# Interface mutations in a helical minibinder against a Leptospira PilZ domain protein

A phenylalanine near the C terminus of the target, a PilZ domain-containing protein from Leptospira, lay at the heart of the modelled site, where both helices of a 72-residue minibinder met its ring. All structures and binding outcomes here were predictions, with no affinity measurements behind them.

Target sequence: MADSKQSIFSDSYSKYGGAKQKRKDARVKLDVPCTVELVKTKTGPVTGHLSDLGTGGLAFQTTAIFYEGDHVKIQFSLNQNPLEIMGTVHRTAGKTTSVIFKPLAASEHQIVQEFIHKHYFDPKLKK

Starting binder: NRLQRQMDAVDRRGQRAYRELYRELRRLKRQGPQAQQQIRQLFDTRFDQMMRLRRQWHRLERQLRRQQRQQQ

This is the structural model for those sequences.
């Protein structure tokens, strides 16, 4: 039982080393409820949950079907900061839909960037 | 154990860098919206630094686990 102190680096992301990662921006794994709506149609919003998040995109899981090229509006909250982000569906695989963001406003970028950094390194968020 | 000491040193550097980032972030936020580009640059630089320290820490941890297996 040698876990009386946790390093700032000993989180569950140890398997998620950046060595094999081709993406420049960091992604965090999370489970945050969201709503997703097609921009050009009034089919109504669907619910899902984010499975990962970066400053350039995200992935979410839902039972609804989205197609590559769909323009979507995604709403969720990070640390009590509501966000509404526009993007384009890049890929779907199983229940997971990947979205590339339209450029974030500076304030939105800061909220996401700070969340990612805290998620990786904030000692209070380590399990 | 020398590997554990090295890991602790890397961890202390990481904790210090994290605290310094947050202190500077708070200072920049008080300057208002003109500092947003500086805040973005701060995170970009410090995140790379933290990720390098994180990789170093995990490399040392792997070595420590191998050493402990051989002593079993």
């Amino acid at each position: 039982m040698a876990d009386s102190k946790q390093s700032i680096f000993s989180d569950s992301y140890s398997k998620y080393g950046g060595a094999k990662q081709k993406r420049k921006d960091a992604r965090v794994k999370l489970d945050v409820p969201c709503t997703v709506e097609l921009v050009k149609t009034k089919t109504g919003p669907v619910t899902g949950h984010l499975s990962d998040l970066g400053t350039g995109g995200l992935a979410f899981q839902t039972t609804a079907i989205f197609y590559e090229g769909d323009h979507v509006k995604i709403q969720f909250s990070l640390n009590q900061n509501p966000l509404e982000i526009m993007g384009t569906v890049h890929r779907t695989a199983g229940k997971t839909t990947s979205v590339i963001f339209k450029p974030l406003a500076a304030s939105e970028h800061q909220i996401v960037q700070e969340f990612i950094h805290k998620h990786y390194f904030d000692p209070k968020l380590k399990k | 154990n020398r590997l554990q000491r090295q890991m602790d040193a890397v961890d202390r550097r990481g904790q210090r860098a994290y605290r310094e980032l947050y202190r500077e972030l708070r200072r920049l936020k008080r300057q208002g919206p003109q500092a947003q580009q500086q805040i973005r640059q701060l995170f970009d630089t410090r995140f790379d630094q933290m990720m390098r320290l994180r990789r170093q820490w995990h490399r040392l941890e792997r070595q420590l686990r191998r050493q402990q297996r051989q002593q079993q």

Each trial mutated the best binder so far, called the incumbent, and was compared with it.

## 1. M51I

Binder Met51, on helix 2, rested against target Tyr120 and Phe121. The mutation was predicted to weaken binding and was dropped. Isoleucine reached the same rings, so the contacts alone did not explain the loss.

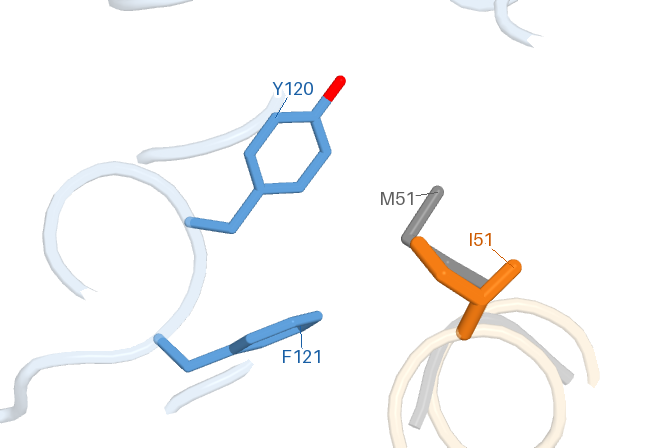
M51I beside target Tyr120 and Phe121, with the old side chain gray, the new one orange and target residues blue. Dashes in these pictures mark polar contacts in a single prediction; the text counts only contacts that most of the models share.

## 2. M50T

The binder's neighboring Met50 spanned target Phe9 and Phe121. Threonine came out far behind in the prediction, and the variant could not be placed reliably. A short, polar side chain probably could not fill the space between these rings.

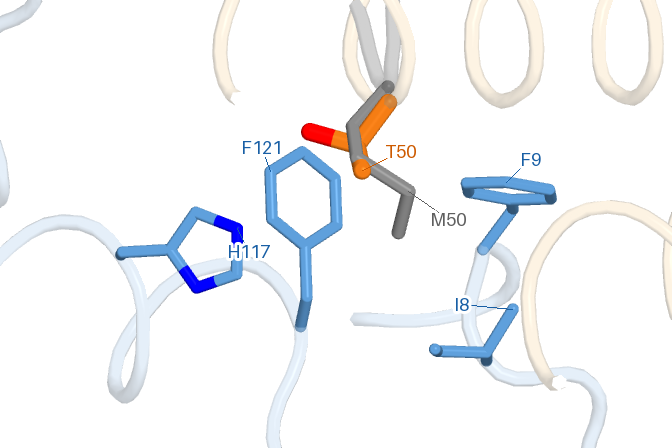
M50T laid onto the incumbent's pose, near target Ile8, Phe9, His117 and Phe121.

## 3. Y18S and D44L

On binder helix 1, Tyr18 contacted target Ile8, His117, Phe121, Asp122 and Pro123; on helix 2, Asp44 hydrogen-bonded to target Gln113. The pair was predicted to be very harmful and left the binding mode uncertain. Losing either the broad aromatic surface or the polar bond could have been responsible.

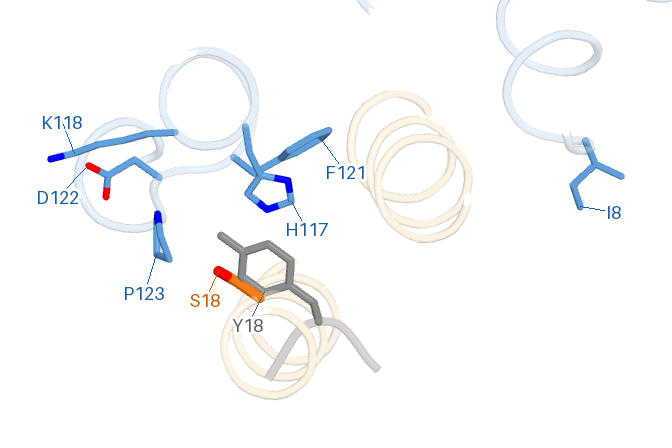
Y18S with target Ile8, His117, Phe121, Asp122 and Pro123.

## 4. Q36G and F43W

Binder Gln36 touched target Ala106, while binder Phe43 lay along target Gln113, Glu114 and His117. This variant underperformed badly in silico, yielding no dependable complex. Glycine may have loosened helix 2, or tryptophan may have crowded the target helix.

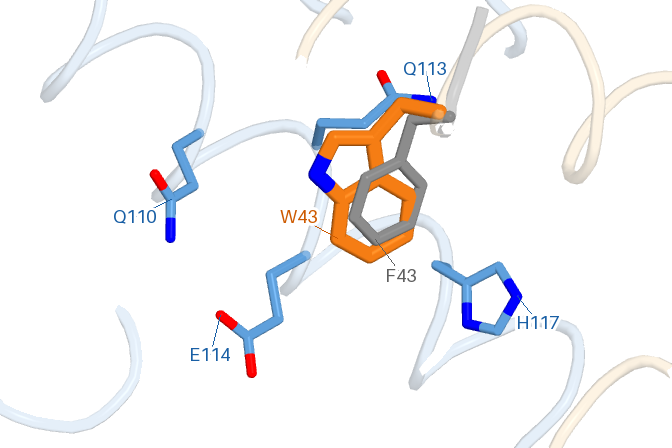
F43W facing target Gln110, Gln113, Glu114 and His117.

## 5. R40M and M50V

Binder Arg40 leaned on target His109 and hydrogen-bonded to it, and binder Met50 met target Phe9 and Phe121. The double mutant was predicted to bind far worse, with its position unresolved. Valine is short and branched like the threonine of trial 2, which suggested a similar problem, although R40M may also have contributed.

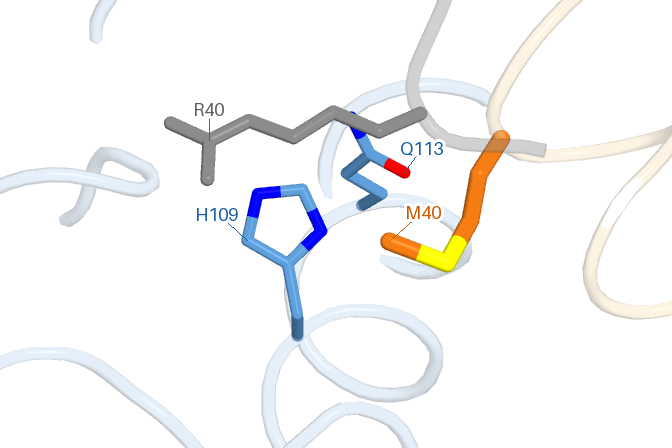
R40M near target His109 and Gln113.

## 6. R40Y

Here binder Arg40, the hydrogen-bond partner of target His109, was changed alone. The variant came out behind in the prediction. Tyrosine still lay against the histidine but made no hydrogen bond, a possible source of the loss.

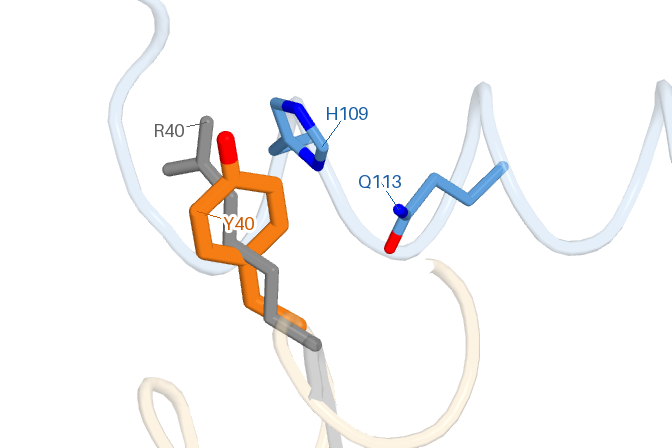
R40Y near target His109 and Gln113.

## 7. Y18V and F47Y

Binder Tyr18 and Phe47 both contacted target His117 and Phe121, with Phe47 also reaching target Ala26, Ile116 and Tyr120. Together the mutations were predicted to weaken binding greatly, and no reliable arrangement emerged. Removing one ring and adding a hydroxyl to another in largely nonpolar surroundings were both plausible costs.

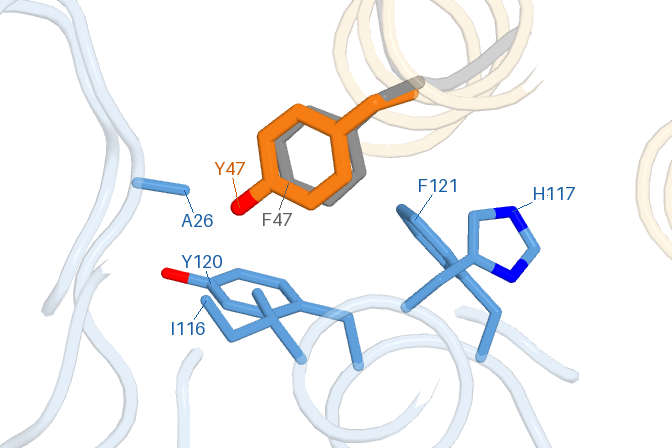
F47Y superimposed on the incumbent's pose, among target Ala26, Ile116, His117, Tyr120 and Phe121.

## 8. Q36D

Binder Gln36 sat early in helix 2, against target Ala106. Aspartate was predicted to be helpful, and Q36D was carried forward in a new incumbent. It kept that contact and hydrogen-bonded to target Gln110, while binder Arg40 lost its bond to target His109. The new bond may have explained the gain, and a negative charge also generally suits a helix's N-terminal end.

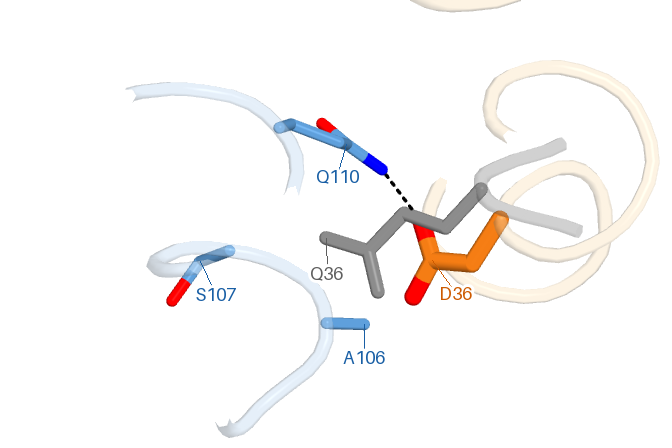
Q36D beside target Ala106, Ser107 and Gln110.

## 9. K29R

Lys29, on binder helix 1, formed a salt bridge with target Glu114. The mutation was predicted to be harmless but offered no gain and was not kept. Arginine preserved the bridge, suggesting that either positive side chain would serve.

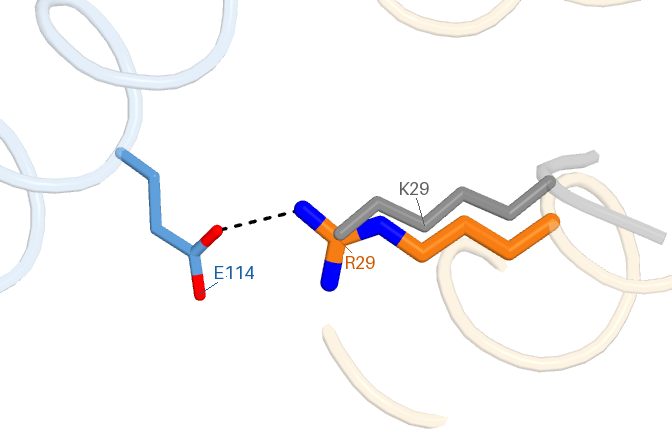
K29R opposite target Glu114.

## 10. R54H and H58F

Binder Arg54 rested on target Phe9, whose backbone hydrogen-bonded to binder His58. The variant fell far behind in the prediction and lacked a trustworthy placement. A phenylalanine side chain cannot make that bond, and histidine has less reach than arginine, so either might have loosened the hold on this target loop.

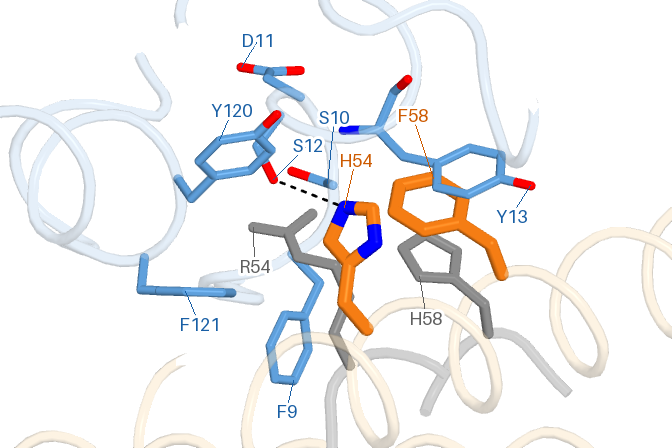
R54H and H58F with target Phe9 through Tyr13, Tyr120 and Phe121.

## 11. Y18T

In the incumbent, Tyr18 covered target His117, Phe121, Asp122 and Pro123. Threonine was predicted to be very harmful, and the complex became uncertain. This single mutation implied that a small side chain could not replace the ring, consistent with the paired trials containing serine and valine here.

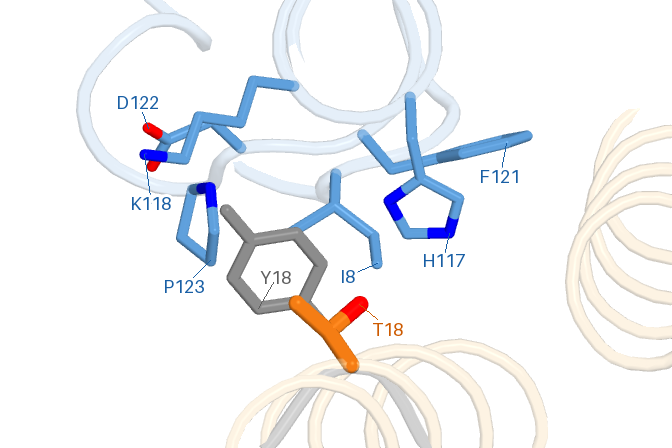
Y18T laid onto the incumbent's pose, near target His117, Phe121, Asp122 and Pro123.

## 12. D44M and L53V

Binder Asp44 hydrogen-bonded to target Gln113, and binder Leu53 touched target Phe9. Predicted binding was much weaker, with no dependable geometry to inspect. Loss of the polar bond or a shorter reach toward the ring could have accounted for it.

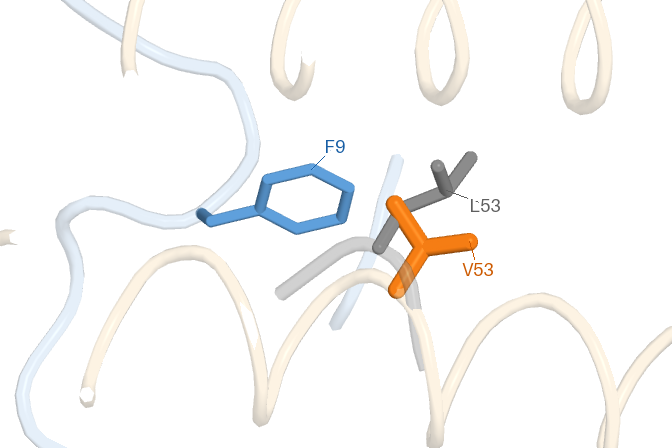
L53V next to target Phe9.

## 13. L21F and M50L

Binder Leu21, on helix 1, abutted target His117, while binder Met50 bridged target Phe9 and Phe121. The pair strongly underperformed in silico and could not be positioned with confidence. Both replacements were hydrophobic, which pointed to a shape mismatch at one or both positions.

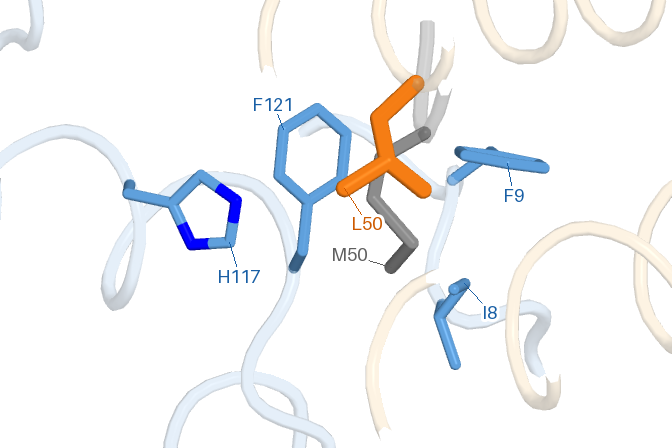
M50L among target Ile8, Phe9, His117 and Phe121.

## 14. M51Y

Binder Met51 lay against target Tyr120 and Phe121. The tyrosine variant was predicted to bind far worse. Its ring only grazed target Gln21 and Phe121; binder Asp44 lost its bond to target Gln113, and binder Phe47 left target Ala26, although binder Tyr22 gained a hydrogen bond to target His117. Taken with M51I, this suggested that a flexible, unbranched chain fitted best.

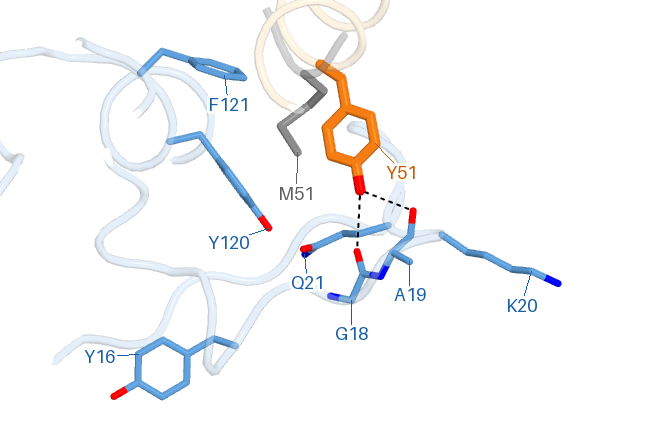
M51Y with target Ala19, Gln21, Tyr120 and Phe121.

## 15. I39K

Ile39, on binder helix 2, pressed against target Gln110. Lysine was predicted to weaken binding sharply. It retained the contact and even added a hydrogen bond to that glutamine, so the contacts did not explain the result. Partly burying a charge was one possible cost.

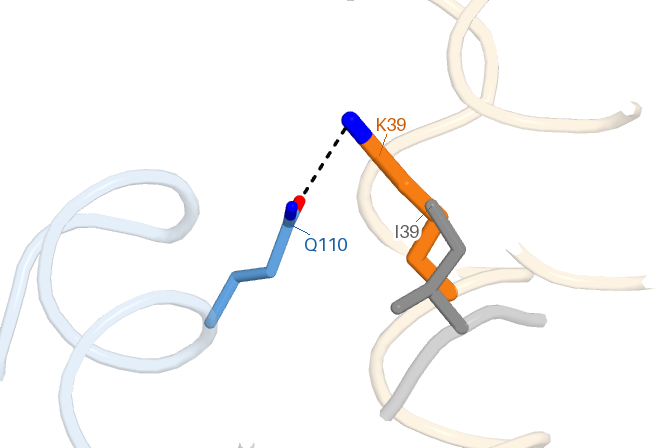
I39K against target Gln110.

## 16. R46N and R55H

On binder helix 2, Arg46 only brushed target His117, and Arg55 had no persistent target partner. The variant outperformed the incumbent in silico, so both mutations joined Q36D. Binder Asn46 and Tyr22 each gained a hydrogen bond to target His117, whereas binder His55 found no lasting contact. The new bonds offered a plausible explanation, but neither mutation was tested alone.

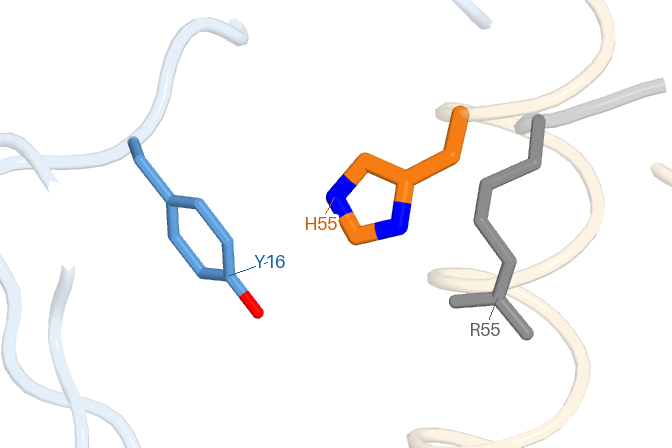
R55H shown with target Tyr16.

## 17. V10L

Val10, on binder helix 1, contacted target Phe9. Leucine came out about level in the prediction and was not retained. It merely skimmed the ring, suggesting that close packing here mattered little.

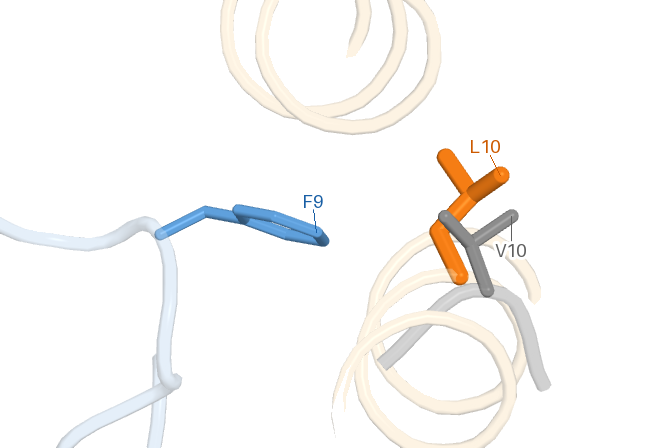
V10L near target Phe9.

## 18. F47W

Binder Phe47 sat among target Ala26, His117, Tyr120 and Phe121. Tryptophan was predicted to strengthen binding and entered the incumbent. It kept those partners, reached target Lys22, Arg23 and Ile116, and hydrogen-bonded to the backbone of target Gln21. Binder Asp44 exchanged its bond to target Gln113 for a salt bridge with target Arg23. Binder Leu25 replaced Tyr22 against target Glu114, and binder Met51 reached target Ala19. The larger indole, with its NH donor, probably helped by engaging this additional stretch of the target.

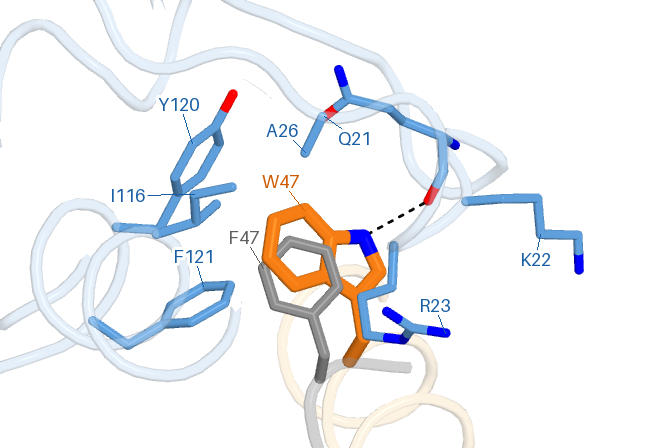
F47W among target Gln21, Lys22, Arg23, Ala26, Ile116, Tyr120 and Phe121.

## 19. M50Y

Binder Met50 still linked target Phe9 and Phe121. The mutation was predicted to be very harmful and was discarded. Tyrosine kept both contacts and added target Tyr120, while binder Arg54 reached target Tyr16. However, binder Trp47 lost its bond to target Gln21 and its contact with target Lys22, and binder Asp44 lost its salt bridge. The bulky ring may have displaced the neighboring interface.

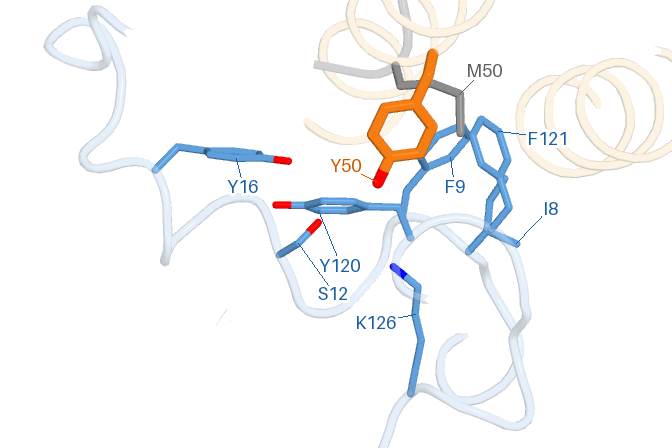
M50Y with target Phe9, Tyr16, Tyr120 and Phe121.

## The final design and the target's preferences

The best design came from trial 18 and carried Q36D, R46N, F47W and R55H. It was predicted to bind far better than the starting binder, with a confidently modelled interface.

Final binder: NRLQRQMDAVDRRGQRAYRELYRELRRLKRQGPQADQQIRQLFDTNWDQMMRLRHQWHRLERQLRRQQRQQQ

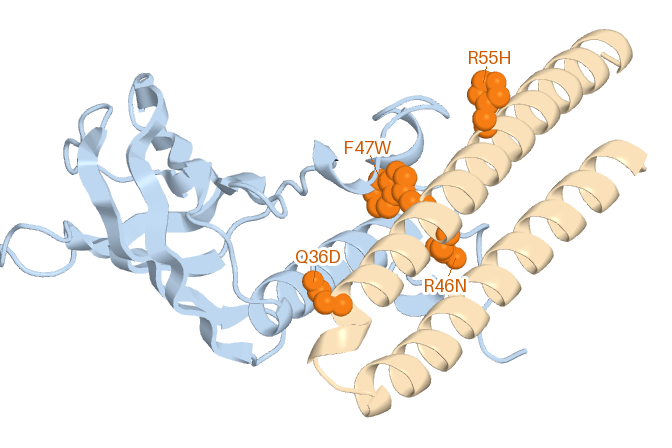
The final complex, with the target pale blue, the binder pale orange and side chains differing from the start as orange spheres.

The predictions favored a closely fitted core around target Phe9, His117 and Phe121: a broad ring at binder position 18, tryptophan at 47 and flexible methionines at 50 and 51. Along the target helix, they preferred binder Asp36 to glutamine, Ile39 to lysine and Arg40 to tyrosine, and accepted lysine or arginine at 29 opposite target Glu114. Binder Asn46, hydrogen-bonded to target His117, was favored together with binder His55. The binder's Leu21, Phe43, Asp44, Leu53, Arg54 and His58 also lined the interface, but were changed only in pairs, leaving their individual importance open.

The changes to avoid, according to the predictions, were shrinking binder Tyr18, placing lysine at 39, and replacing either core methionine with a β-branched residue or tyrosine, even where the replacement added contacts.